# Designing a nanobody against bleomycin resistance protein

The target, bleomycin resistance protein from the Terrabacteria group: MAGIDFTSIAPIIPVRDLDVALARYRQLGFDARAYQGPNRYGFVDRGRASIHLAEWAEHDPLSTSSSVYLYVTDADALYAEWQMVQARENLGGHLHSPHDTPYGLREFAYVDPDGTLHRVGSPLARR

The starting nanobody, numbered sequentially along its chain: EVQLVESGGGLVQAGGSLRLSCVASGITLDNSFNAWYRQPPGNERDWVATIEGGTTEYADSVKGRFTVSRDNAKNTLYLQMNSLEPEDTATYYCWDRDKDIWGQGTLVTVSS

Modelled complex:
Amino acid sequence: MAGIDFTSIAPIIPVRDLDVALARYRQLGFDARAYQGPNRYGFVDRGRASIHLAEWAEHDPLSTSSSVYLYVTDADALYAEWQMVQARENLGGHLHSPHDTPYGLREFAYVDPDGTLHRVGSPLARR
Amino acid sequence: EVQLVESGGGLVQAGGSLRLSCVASGITLDNSFNAWYRQPPGNERDWVATIEGGTTEYADSVKGRFTVSRDNAKNTLYLQMNSLEPEDTATYYCWDRDKDIWGQGTLVTVSS
């Protein structure tokens, strides 16, 4: 029985200032670019991960529960990369340290100035 | 219904102390990942402290003065704030990562 397959998903996340948000994602190693049309909209990609940004100047970072889970090959290595960026560029928001989870992942978190929670996980090493 | 409710804020003189509370309902804080943030007037939210399991971390600006802790029996997160400075004036929010929820905040005003 043939059905329609879903091929990908890209969450659409509100940001108060698109240019500021795009620059921040570029510093975090994403390919981040603005839509070339009249709407204030952005595309953010790294590997197979895709995020879209919609500009909303009145967005309240406290009243949104926008969150994404990013599965990566090595959460500790990505955390170290983003720590270096934070030290160099003063990203804003906060980068929470990695920890082992009961659900089999090594995980860290980044809460950005627009209030978006990025949870980042990779499989726990055996042992 | 899942809720975080902060309390314990108020007006305090520089050098004084306050203890903030964050009572959780609808979720269990035991072994959870929680943090305190603060928002100074006219500024963005700043991270203050994190507690996960037995591990704590603090922003450089509060190290040695603030202590985060959790009472699992009361399902309550605490922030003990000592040697308060006018720069600590802010609305303080507790945060639960797993539910990605914030409390409504409690205002701390430190007078010189």

All structures and outcomes here come from computation, not from experiment.

## Round 1: Glu52His and Glu57His

In the binder's CDR2, Glu52 rests against target His99 and Glu57 hydrogen-bonds to target Ser97. What is the verdict on making both histidine?

Unfavourable, with weaker predicted binding, so the starting design remains the parent sequence. The variant has no reliable modelled position, leaving the cause unclear.

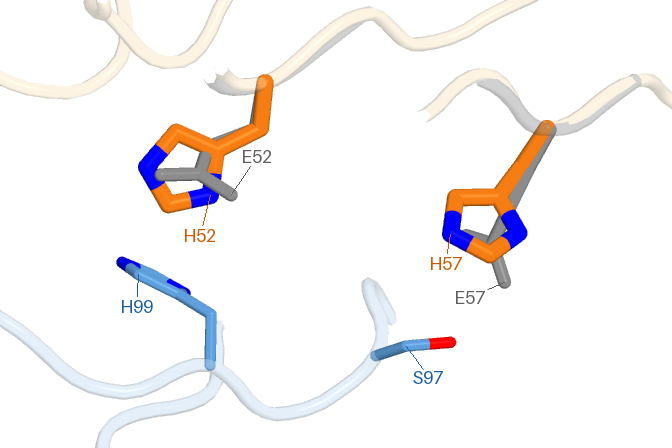
Glu52His and Glu57His overlaid on the parent's pose near Ser97 and His99, with old side chains gray, new ones orange and target residues blue. The close-ups each come from a single predicted structure, whose polar contacts are dashed; some don't hold up in repeat predictions, and the text doesn't count them.

## Round 2: Glu57Tyr and Trp95Tyr

Binder Glu57 bonds to target Ser97, while Trp95 in CDR3 lies against target His96, Val111 and Leu117. Does tyrosine at both positions gain or lose affinity?

It loses a great deal of predicted affinity, and no convincing complex emerges. A smaller ring may cover the tryptophan's patch poorly, though either mutation could be responsible.

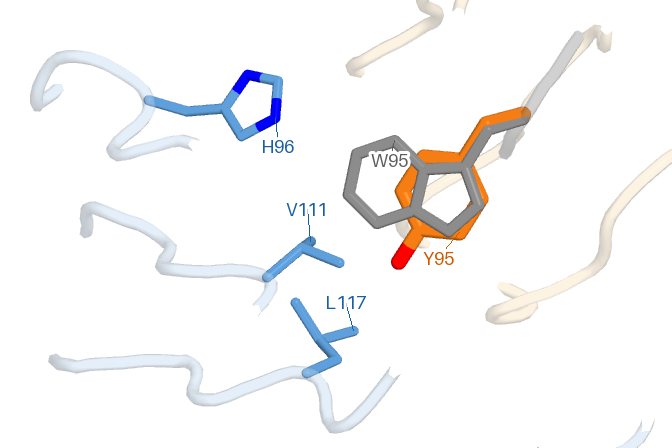
Trp95Tyr overlaid on the parent's pose, with target His96, Val111 and Leu117.

## Round 3: Thr50Ile and Glu52Asp

In CDR2, Thr50 hydrogen-bonds to target His96, and Glu52 contacts target His99. Is the variant with Thr50Ile and Glu52Asp predicted to be the better binder?

No, it is predicted to be far worse, and its placement is uncertain. Isoleucine lacks the bonding hydroxyl and aspartate has a shorter reach; either might matter.

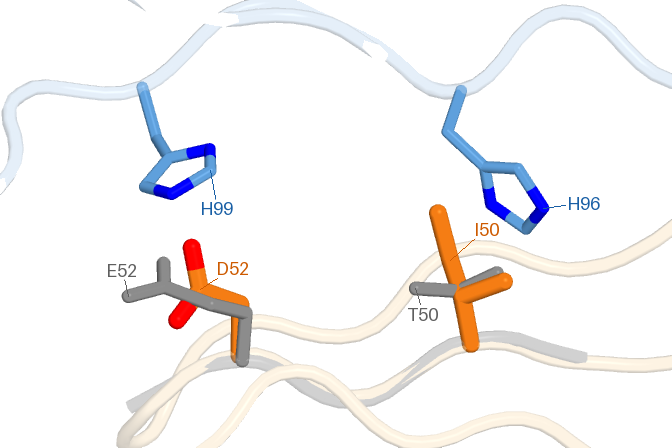
Thr50Ile and Glu52Asp overlaid on the parent's pose, with target His96 and His99.

## Round 4: Asp100Asn

Asp100 in CDR3 sits against target Leu117. Will the target be bound less tightly after Asp100Asn?

No, far more tightly by prediction, and this variant becomes the parent sequence. Asn100 keeps the Leu117 contact, meets target Ser65 and hydrogen-bonds to the backbone of target Ser66 and Gly115. Unlike a carboxylate, its amide can donate hydrogen bonds, which probably explains the gain. It comes even though binder Arg45 lets go of target Pro61 and binder Arg97 loses its bond to target His99.

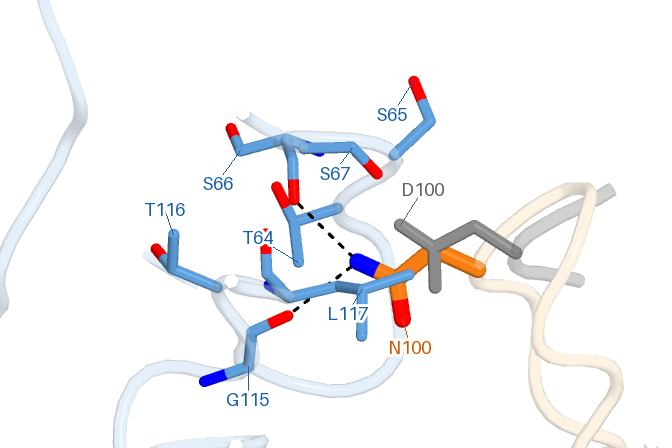
Asp100Asn with target Ser65, Ser66, Gly115 and Leu117.

## Round 5: Thr50Val and Asn100Asp

Binder Thr50 bonds to target His96, and Asn100 to the target backbone. If a variant with Thr50Val and Asn100Asp were built, would it beat the parent sequence?

Probably not; it is expected to fall far short, with no dependable binding pose. Undoing the asparagine is a likely cause, and losing the threonine hydroxyl may add to it.

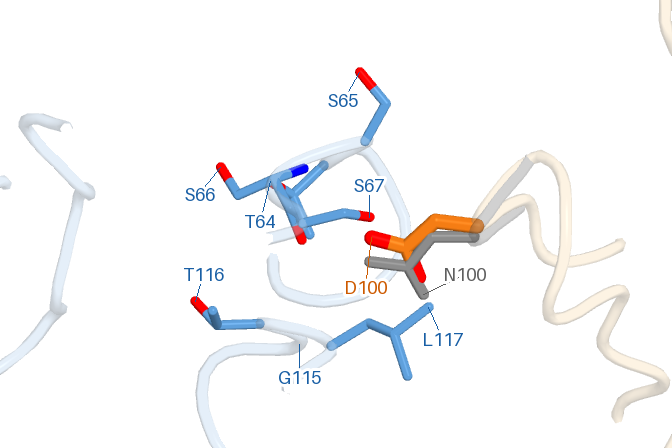
Asn100Asp overlaid on the parent's pose, with target Ser66, Gly115 and Leu117.

## Round 6: Arg97Ser and Asn100Asp

Arg97 in CDR3 forms a salt bridge with target Glu107 and lies against target Leu117 and the similarly charged Arg119. Suppose it becomes serine while the backbone-bonding Asn100 becomes aspartate. Is binding predicted to drop?

Yes, it is predicted to drop. Binder Ser97 only grazes Leu117 and Arg119, and Asp100 touches target Ser67 and Leu117 without the backbone bonds. These losses apparently outweigh new packing by binder Phe33 on target Phe108 and Ala109, and by Thr50 on target His96.

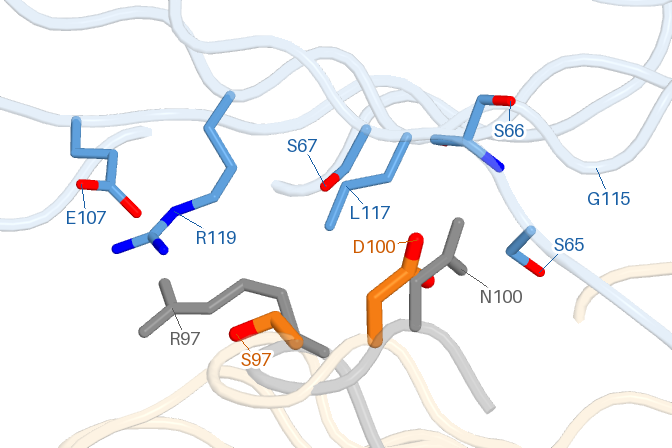
Arg97Ser and Asn100Asp with target Ser67, Glu107, Leu117 and Arg119.

## Round 7: Arg97Met and Asn100Met

Binder Arg97 pairs with target Glu107, and Asn100 bonds to target Ser66 and Gly115. What is the verdict on methionine at both positions?

Unfavourable, with much weaker predicted binding. The new contacts are uncertain, but methionine can supply neither the salt bridge nor the amide's hydrogen bonds, a plausible explanation.

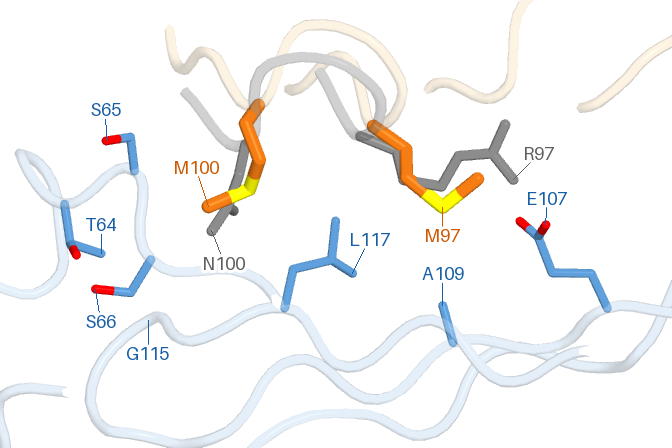
Arg97Met and Asn100Met with target Ser66, Glu107, Gly115 and Leu117.

## Round 8: Phe33Lys and Glu52Asp

Phe33 in CDR1 leans on target His96 and His99, and binder Glu52 now hydrogen-bonds to His99 as well as touching it. Do Phe33Lys and Glu52Asp gain or lose affinity?

Computed affinity falls sharply, and the binder cannot be placed with confidence. Lysine may substitute poorly for a flat ring against histidines, but the shorter acid could also contribute.

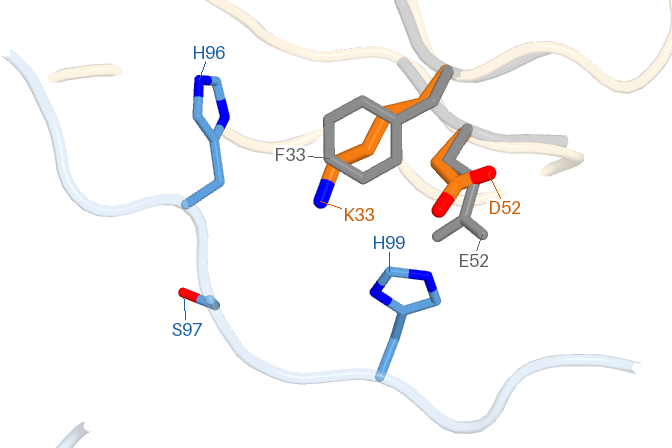
Phe33Lys and Glu52Asp overlaid on the parent's pose, with target His96, Ser97 and His99.

## Round 9: Phe33Leu and Thr50Ile

Binder Phe33 touches target His96 and His99, while Thr50 bonds to that same His96. Are Phe33Leu and Thr50Ile predicted to make a better binder?

No, the prediction is far worse, without a trustworthy pose. Aliphatic side chains may be no replacement for the ring and the hydroxyl, although their separate effects are unknown.

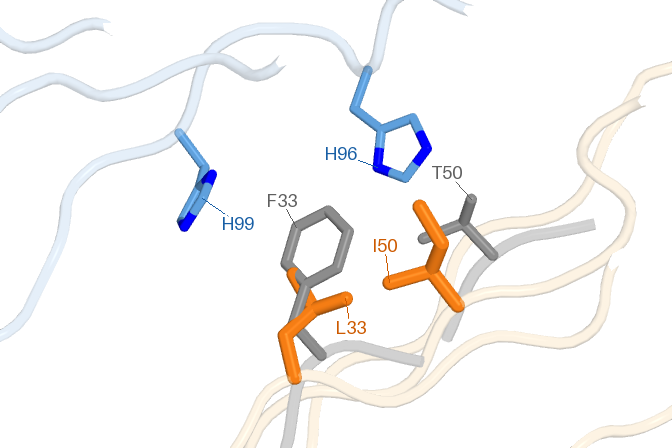
Phe33Leu and Thr50Ile with target His96 and His99.

## Round 10: Arg97Tyr

Binder Arg97 pairs with target Glu107 but sits close to the positive target Arg119. Will the target be bound less tightly after Arg97Tyr?

No, modelled binding is tighter, and the mutation joins the parent sequence. Tyr97 hydrogen-bonds to both Glu107 and Arg119 and lies against target His99, Ala109, Leu117 and Arg119. A neutral hydroxyl probably suits these opposite charges without repelling either, while the ring covers the nonpolar surface beside them.

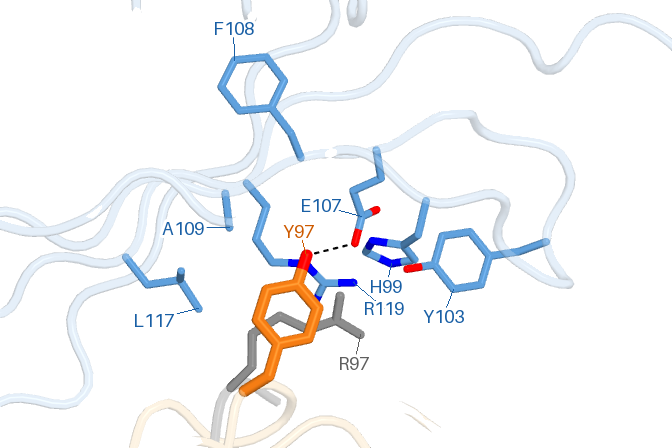
Arg97Tyr with target His99, Glu107, Ala109, Leu117 and Arg119.

## Round 11: Asn100Leu

Binder Asn100 touches target Leu117 and bonds to the backbone of Ser66 and Gly115. Would an Asn100Leu variant beat the parent sequence?

Probably not; its predicted binding is much weaker. Leucine contacts target Ser65, Ser66 and Leu117 but loses the hydrogen bonds, suggesting that similar size is not enough.

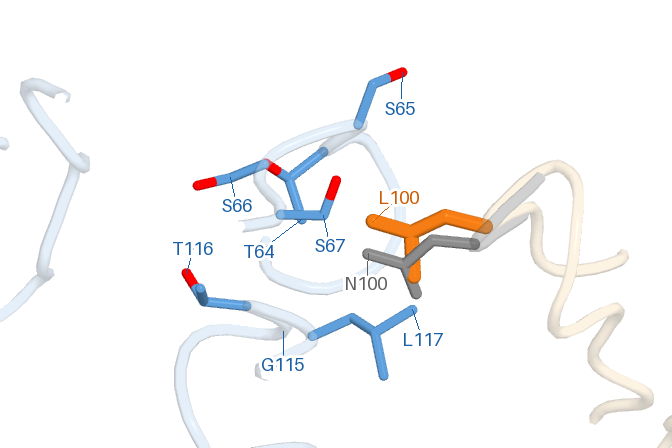
Asn100Leu with target Ser65, Ser66, Gly115 and Leu117.

## Round 12: Lys99Gly

Lys99 in CDR3 only brushes target Ser65. If Lys99Gly is introduced, is binding predicted to drop?

No, it is predicted to stay about level, and the parent sequence is kept. Glycine makes equally faint contact, so the lysine side chain seems to contribute little.

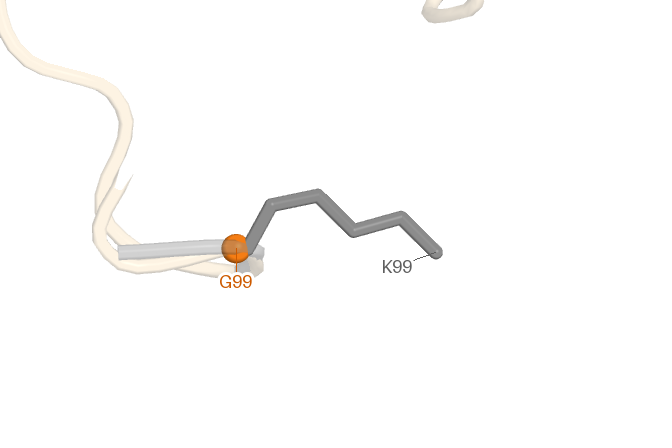
Lys99Gly, with no target residue near enough to draw.

## Round 13: Glu52Leu and Lys99Gly

Binder Glu52 touches and hydrogen-bonds to target His99, while binder Lys99 hardly reaches target Ser65. What is the verdict on Glu52Leu with Lys99Gly?

Favourable: predicted binding improves, and both mutations enter the parent sequence. Leu52 rests on His99 without the hydrogen bond, and Gly99 stays peripheral. Since Lys99Gly alone is neutral, leucine probably brings the gain, perhaps because it covers the histidine ring without drawing a charge out of water.

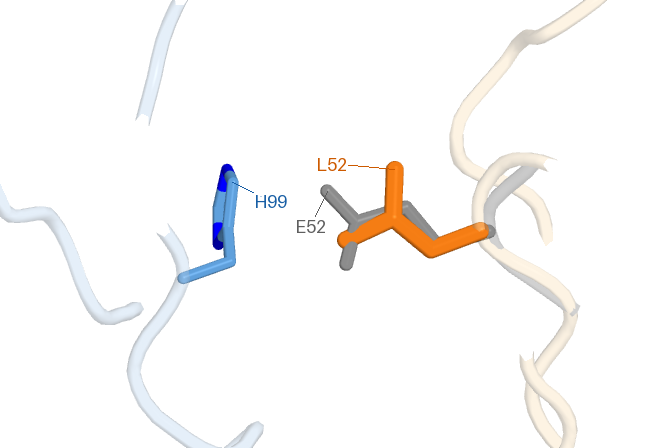
Glu52Leu with target His99.

## Round 14: Gly99Thr

Binder Gly99 makes only glancing contact with target Ser65. Does Gly99Thr gain or lose affinity?

Neither; computed affinity is roughly conserved, and glycine stays. Threonine also just skims Ser65, consistent with a position that does little at the interface.

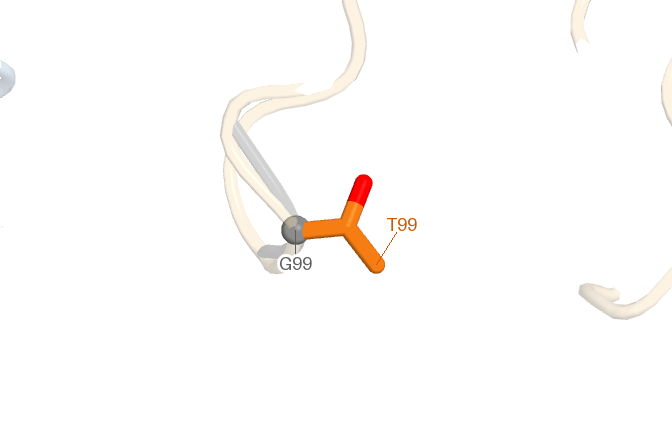
Gly99Thr, with no target residue close enough to show.

## Round 15: Tyr97Ser

Binder Tyr97 bonds to target Glu107 and Arg119 and covers target Ala109 and Leu117. Is Tyr97Ser predicted to give the better binder?

No, a far worse one is predicted. Serine scarcely reaches Leu117 and Arg119, and added packing by binder Phe33 and Thr50 does not compensate. The hydroxyl apparently needs the ring's reach and surface.

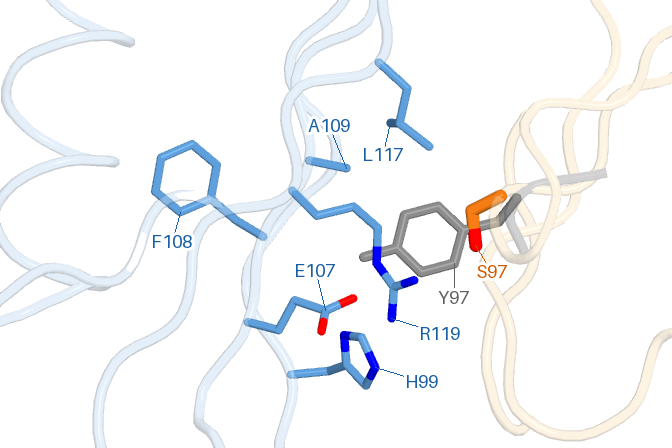
Tyr97Ser with target Glu107, Ala109, Leu117 and Arg119.

## Round 16: Tyr97Glu

Binder Tyr97 links the oppositely charged target Glu107 and Arg119. Will the target be bound less tightly after Tyr97Glu?

Yes, far less tightly in the prediction. Glutamate touches target Leu117 and forms a salt bridge with Arg119, but lies near the negative Glu107. That repulsion and the missing ring probably cost more than the bridge returns.

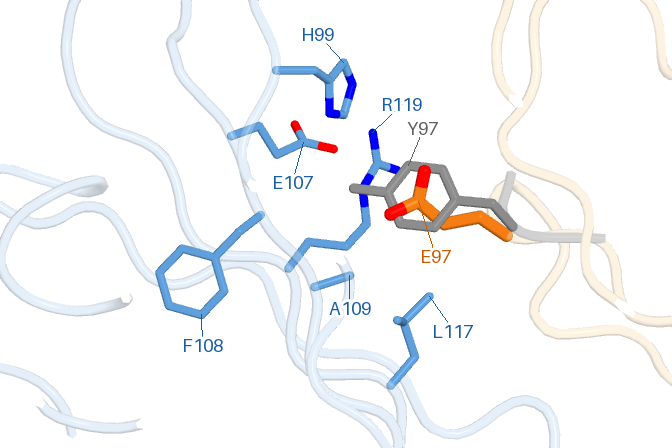
Tyr97Glu with target Glu107, Leu117 and Arg119.

## Round 17: Asn100Ile

Binder Asn100 holds the backbone of target Ser66 and Gly115. If built, would an Asn100Ile variant beat the parent sequence?

Probably not; it is expected to fall far short. Isoleucine lies against target Ser65 and Leu117, and binder Arg45 regains target Pro61. As with leucine, the lost amide hydrogen bonds are the likely cause.

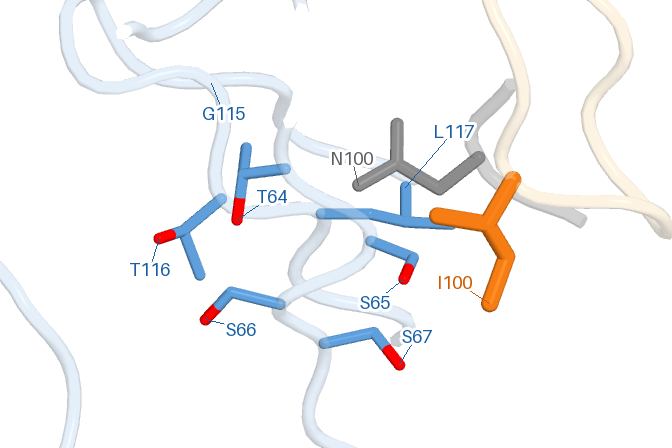
Asn100Ile with target Ser65, Ser66, Gly115 and Leu117.

## What the predictions favour

The best design carries Glu52Leu, Arg97Tyr, Lys99Gly and Asp100Asn, and is predicted to bind far better than the start, with a confidently modelled interface.

Its sequence: EVQLVESGGGLVQAGGSLRLSCVASGITLDNSFNAWYRQPPGNERDWVATILGGTTEYADSVKGRFTVSRDNAKNTLYLQMNSLEPEDTATYYCWDYDGNIWGQGTLVTVSS

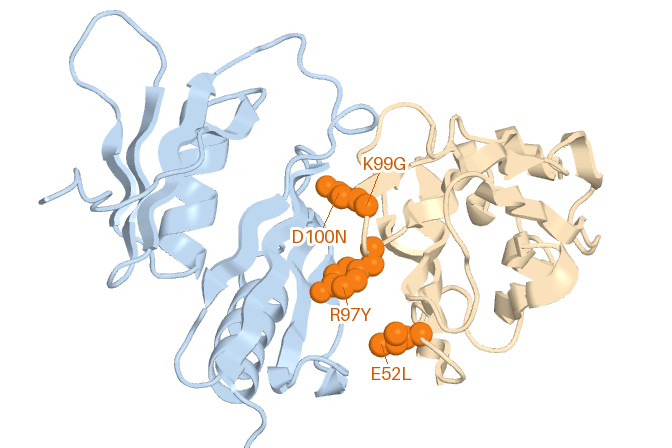
The final complex, with the target pale blue, the binder pale orange and side chains that differ from the start as orange spheres.

The clearest predicted preferences lie in CDR3. Position 100 favours asparagine, a neutral amide that bonds to the backbone of target Ser66 and Gly115. Position 97 favours tyrosine, whose ring covers target Ala109 and Leu117 while it bonds to Glu107 and Arg119. Binder position 99 accepts lysine, glycine or threonine about equally.

Around target His96 and His99, the predictions favour a nonpolar Leu52 and keeping the aromatic Phe33 and Trp95 and the hydroxyl of Thr50, though evidence for those three comes only from paired mutations. The same caution applies to Glu57, which bonds to target Ser97. The framework supplies further, untested contacts: Tyr37 and Trp47 on target His94, Glu44 with target Arg16, and Arg45, Tyr93 and Trp102 on target Leu62.

The predictions argue against an acidic or purely hydrophobic side chain at binder position 100, a short or charged one at 97, and stripping rings or hydrogen-bonding groups from 33, 50 and 95.